The target is a porin family protein from Vibrio. Its site is a largely hydrophobic surface formed by an N-terminal helix, several strands and adjoining loops, against which a 75-residue minibinder lays two helices.

Target sequence: MKKITLWSLAIICLLPALSYAQPISSTAGISYEFSTIKVGNTNTHVNGPRFQASAELPWGNIKGVAATLSDNSVDYSYYTLAVEKPIPIKTSNFYISPEAGITYADYTYNSYSKSDFGPEVGMSIGYIINEKLQVQSNYNHLFAMKSSQVNLEEDSVSLGVKYRFN

Starting binder sequence: SEKERKRQEKIITINAFNAVANQALSIAAAYLKLADDSDDDDADEYRKIAYFLRLWAEQLYSVAEGILYEIKLDQ

Co-folded model of the target and the binder:
Amino acid sequence: MKKITLWSLAIICLLPALSYAQPISSTAGISYEFSTIKVGNTNTHVNGPRFQASAELPWGNIKGVAATLSDNSVDYSYYTLAVEKPIPIKTSNFYISPEAGITYADYTYNSYSKSDFGPEVGMSIGYIINEKLQVQSNYNHLFAMKSSQVNLEEDSVSLGVKYRFN
Amino acid sequence: SEKERKRQEKIITINAFNAVANQALSIAAAYLKLADDSDDDDADEYRKIAYFLRLWAEQLYSVAEGILYEIKLDQ
């Protein structure tokens, strides 16, 4: 079974619990990401599309992210499940949104492939255009899981738009 | 009152996080069972998905516990 099918099935099986949670609203967004990946002692720069979705609850949000990034010889894909808490900046349409989550990432360079998972943290700055649309910039850091041989770390920035469904 | 409304909003969120975490653990258990019935390559991938979900469920429980602590501090 392909990896994307396995991950899609896991995400779909979470949907009944999200329905029980009765979120106030949902969002979907698309952004472009620039990321630095460290594998062992090697840094690689990749970029590509990033998609996000969230279920908005009164205190904070449950958020999912999927991204597929590349360079000439490197493919890097990841999935993140996270919690975020948007905090409005008084007297403005801006907000900041700290997040924490878990990321699963798959790194491929030629015939070498590595997958790993670990905790991630992030901070977003958003601008509310109207009830439906926002612009958002995101910074995220994936912490290396300890390994006897090879660690995977990532630092990323992204910029994009979000749409809120009622 | 506004204080009671905010308290109820925190309780709603706590219950939601716990429910999603419970589901994530249930899905993780299903993937571990699939791993037990699979060859080495597929089994490794199933276990990684399960461990990812377990770690995220632990995060959700921890955040829910933190929100509950906020409620207790306001009493």

All structures and changes in binding described here are computed, and none has been checked by experiment. Each mutant is made from, and compared with, the best design so far, called the template.

The first mutant carries A24L in binder helix 1, where alanine only grazes target L14. Following this edit, the target is predicted to be bound far worse than by the template. No reliable pose emerges, perhaps because leucine needs more room than this position offers.

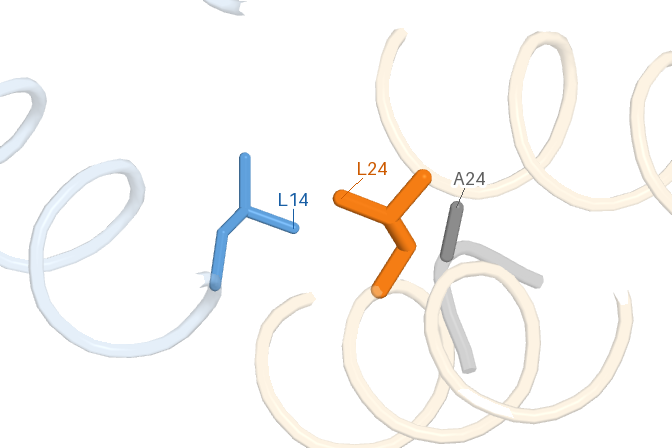
A24L beside target L14, with the old side chain in gray, the new one in orange and the target in blue. These views use one predicted model apiece and draw its polar contacts as dashes; the text follows the consensus of the predictions, so the two can differ.

V20I enlarges a helix 1 valine that rests against target A17 and I62. In silico, the edit should lower affinity. Isoleucine keeps both contacts and also reaches target L18, so the contacts alone do not explain the decline.

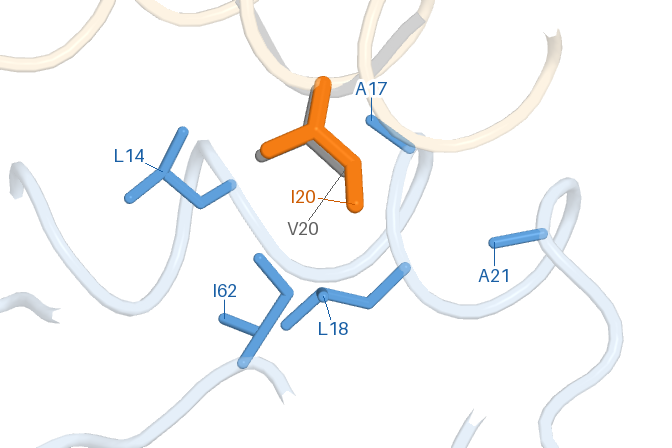
V20I with target L14, A17, L18, A21 and I62.

E45H replaces a helix 2 glutamate that lies against target K3 and hydrogen-bonds to W7 and Y104. The edit is predicted to strongly disfavor complex formation. The binder can no longer be placed with confidence. Histidine probably cannot reproduce the carboxylate's hydrogen bonds or its charge beside the lysine.

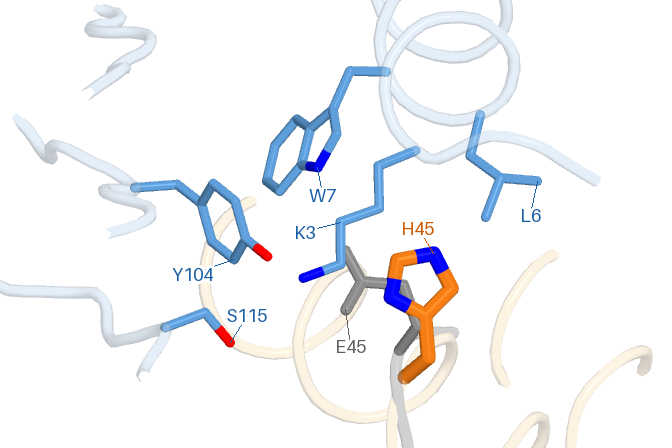
E45H, laid onto the template's pose, with target K3, W7 and Y104.

The binder is next altered by F52R, at a helix 2 phenylalanine that contacts target W7, L81, I102, T103 and Y104. Its modelled grip is thereby greatly loosened. No dependable complex results, plausibly because burying a charge among these mostly nonpolar residues is costly.

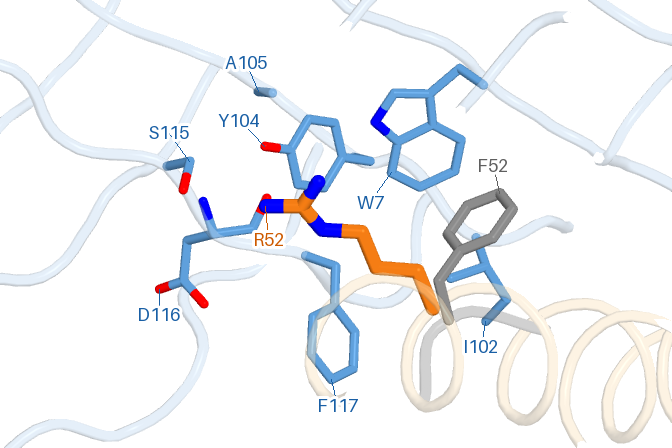
F52R, laid onto the template's pose, with target W7, I102, Y104 and F117.

L53I changes a helix 2 leucine that only brushes target A10 and L81. After this edit, the target is expected to be bound much more weakly. The pose becomes uncertain, which such marginal contacts do not explain. Isoleucine branches next to the backbone and may disturb the binder's own helix packing.

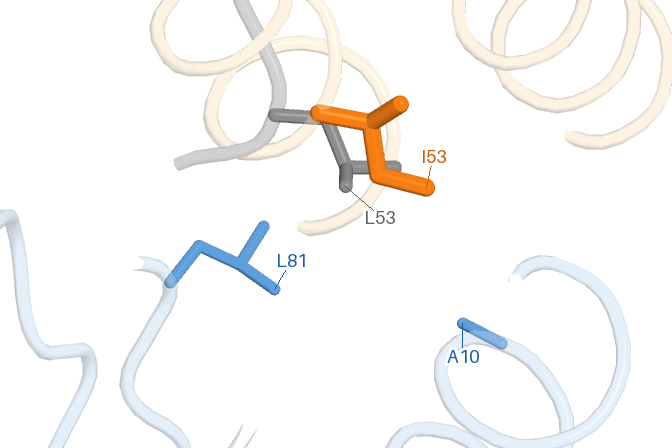
L53I with target A10 and L81.

I49V shortens a helix 2 isoleucine lying against target L6 and W7. In silico, affinity should remain about the same, and the template is retained. Valine keeps W7 but loses L6, which binder E45 now touches, possibly offsetting the loss.

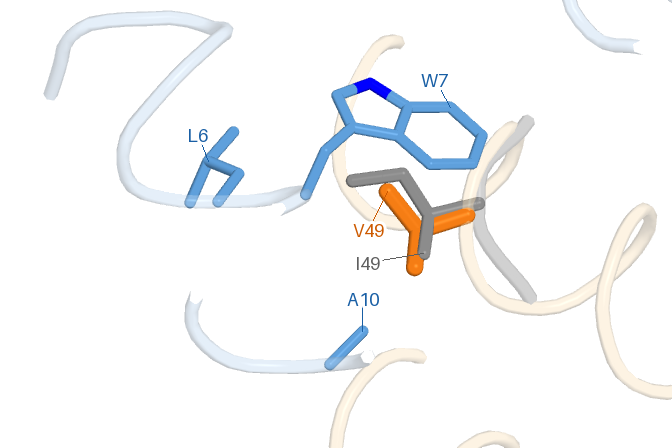
I49V with target L6, W7 and A10.

K48R exchanges a helix 2 lysine that leans on target Y104 and hydrogen-bonds to S115. By prediction, the edit heavily disfavors complex formation. Arginine merely skims target W7, Y104, S115 and F117, and binder Y31 loses its hydrogen bond to the backbone of target A10. Since charge is conserved, the shape and reach of lysine appear to matter.

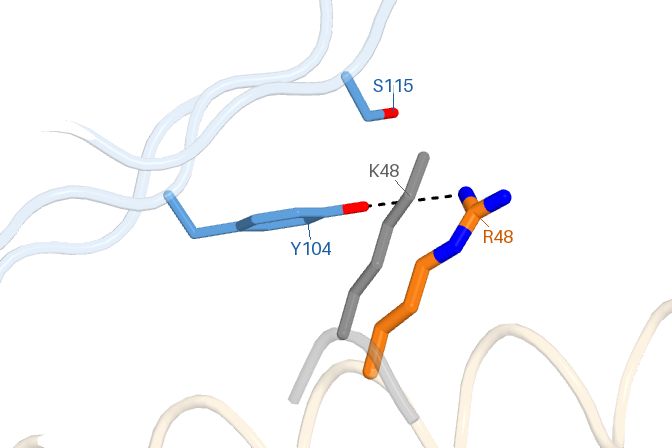
K48R with target Y104 and S115.

F52Y adds a hydroxyl to the binder ring seated among target W7, L81, I102, T103 and Y104. The binder's computed hold is thereby much weakened, and no convincing pose is found. Taken with the arginine mutant, this suggests that the pocket accepts neither added polarity nor added length.

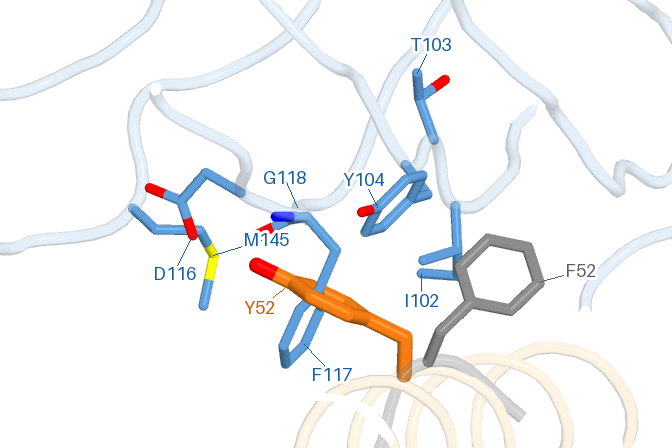
F52Y, laid onto the template's pose, with target I102, T103, Y104, F117 and M145.

E45D shortens the binder glutamate that meets target K3 and hydrogen-bonds to W7 and Y104. Following the edit, the target is predicted to be bound far less well. The model settles on no trustworthy arrangement. With both aspartate and histidine faring poorly, the position seems to need a carboxylate at the full reach of glutamate.

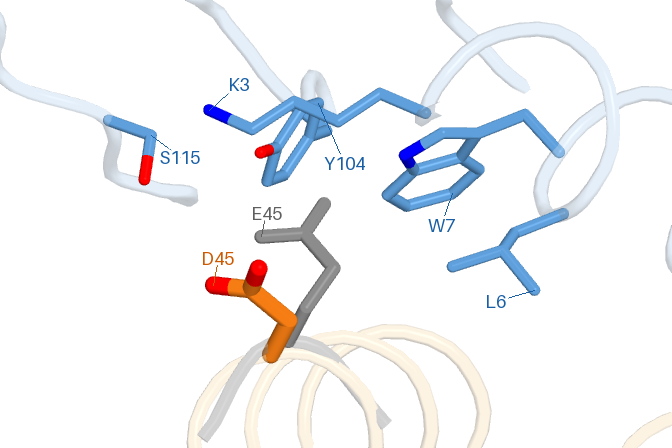
E45D, laid onto the template's pose, with target K3, W7 and Y104.

L55I moves the branch point of a helix 2 leucine that covers target I102 and F117. In silico, the edit should reduce affinity. Both contacts persist, while binder F17 parts from target W59. These changes give no clear cause, although isoleucine generally suits a helix less well than leucine.

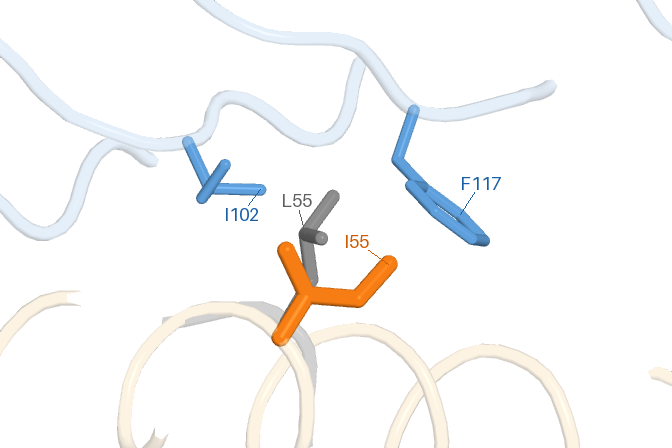
L55I with target I102 and F117.

W56G removes a helix 2 tryptophan that contacts target L14, I62, L81 and I102 and hydrogen-bonds to the L81 backbone. Complex formation is expected to be strongly disfavored. No well-defined pose remains. Glycine presumably leaves a large cavity in the interface and makes the helix more flexible.

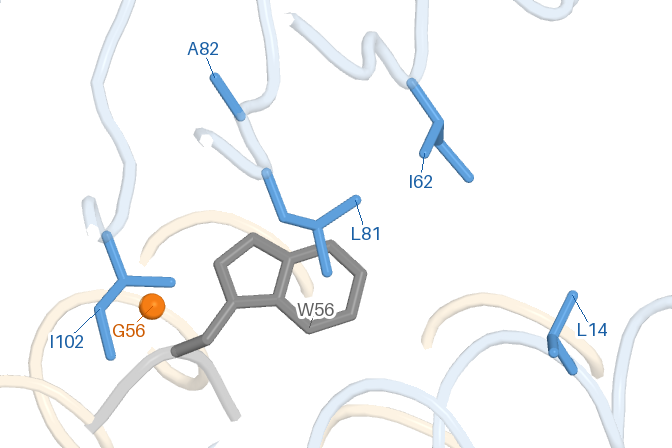
W56G with target L14, I62, L81, A82 and I102.

The binder is altered by I67L late in helix 2, where isoleucine rests on target W59. Its predicted grip is thereby tightened, and this mutant becomes the template. Leucine still touches that loop tryptophan, while binder F17 loses contact with it. The contacts do not account for the gain, which may reflect leucine's greater preference for helices.

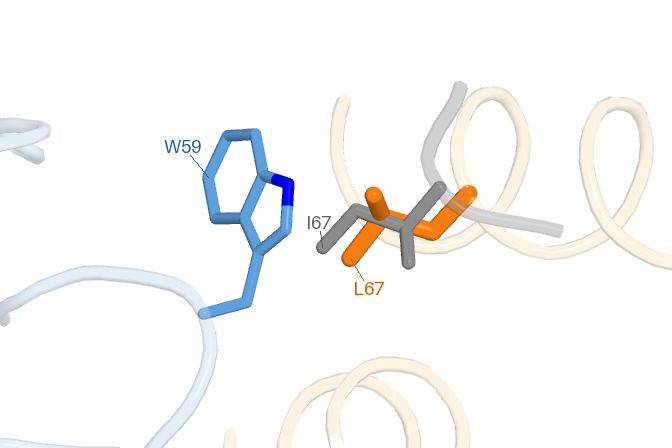
I67L with target W59.

Y51I, made on the template containing I67L, replaces a helix 2 tyrosine that lies against target F117. Following the edit, the target is predicted to be bound about as well as before, and the edit is not kept. Isoleucine also meets F117, suggesting that nonpolar contact suffices here without a ring or hydroxyl.

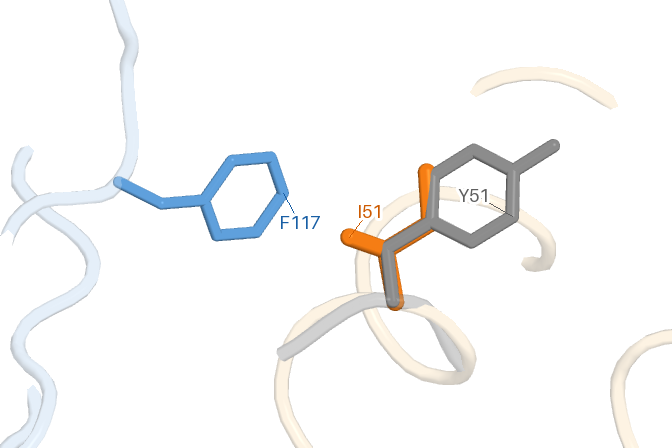
Y51I with target F117.

V20D replaces the helix 1 valine, which in the current template touches target A17, L18 and I62. In silico, the edit should lower affinity sharply. Aspartate retains only A17. Binder I27 leaves target A10, and binder W56 and Q59 lose their hydrogen bonds to the target backbone. New contacts from binder F17, F52 and W56 to target W59, F117 and A82, respectively, do not appear to compensate. A charge probably suits this greasy patch poorly, and the milder setback with isoleucine suggests that size matters too.

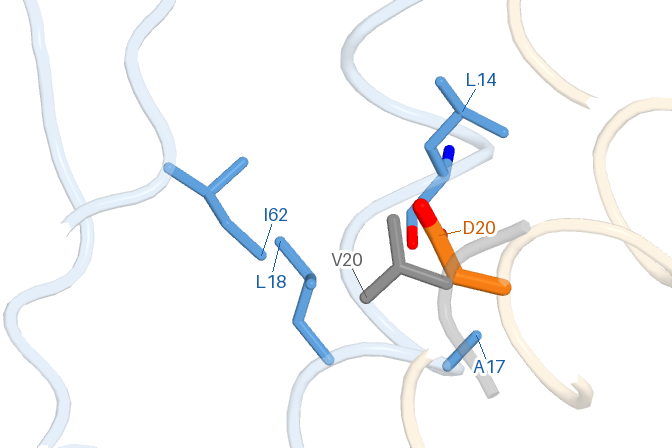
V20D with target L14, A17, L18 and I62.

Q59F changes a helix 2 glutamine that hydrogen-bonds to the backbone of target A100. The edit is predicted to favor complex formation and is carried forward. Phenylalanine gives up that bond and spreads over target V83, A100, G101 and I102. Binder K10 and F17 gain contact with target W59, and binder K48 with target F117, while binder W56 loses target L14, I102 and its hydrogen bond to L81. Covering the nonpolar strand surface, where glycine leaves room for a ring, probably outweighs these losses.

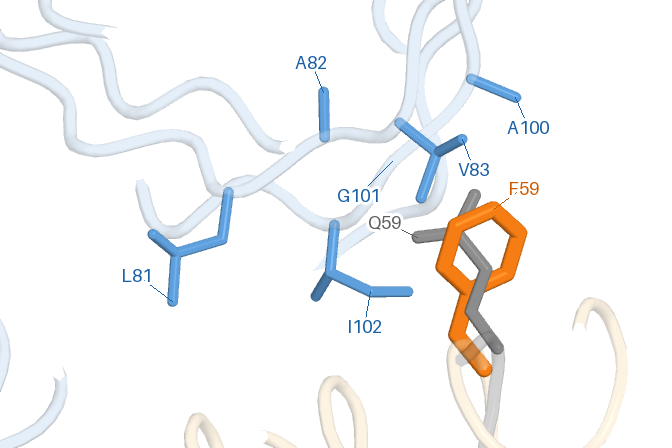
Q59F with target V83, A100, G101 and I102.

The best design overall combines I67L and Q59F. It has a confidently modelled interface and is predicted to bind far better than the starting binder.

Final binder sequence: SEKERKRQEKIITINAFNAVANQALSIAAAYLKLADDSDDDDADEYRKIAYFLRLWAEFLYSVAEGLLYEIKLDQ

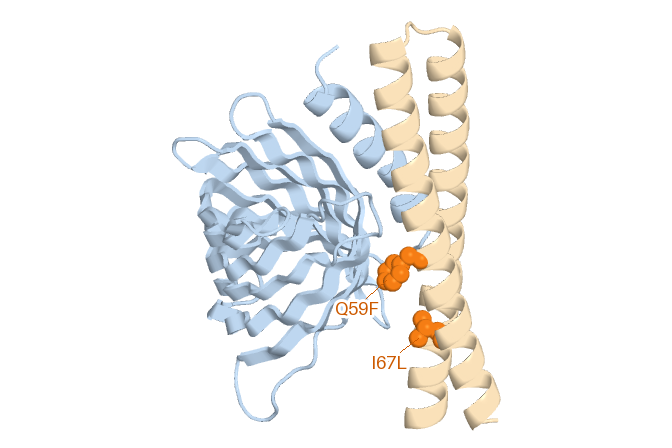
The final complex, with the target in pale blue, the binder in pale orange and binder F59 and L67 as orange spheres.

For this target, the predictions favor a hydrophobic binder face in which F52, W56 and F59 cover the strands around target L81, V83 and I102. Leucine is preferred to isoleucine at binder positions 53, 55 and 67, the last facing target W59. Against the target helix, the compact A24 and V20 of the binder are favored. At the polar edge, the models prefer glutamate at binder position 45, reaching target K3 and W7, and lysine at 48, reaching target Y104 and S115. Binder positions 49 and 51 tolerate the smaller nonpolar residues tried. The predictions argue against charge at 20, polar groups at 52, extra bulk at 20 or 24, removal of the side chain at 56, and even charge-preserving swaps at 45 and 48.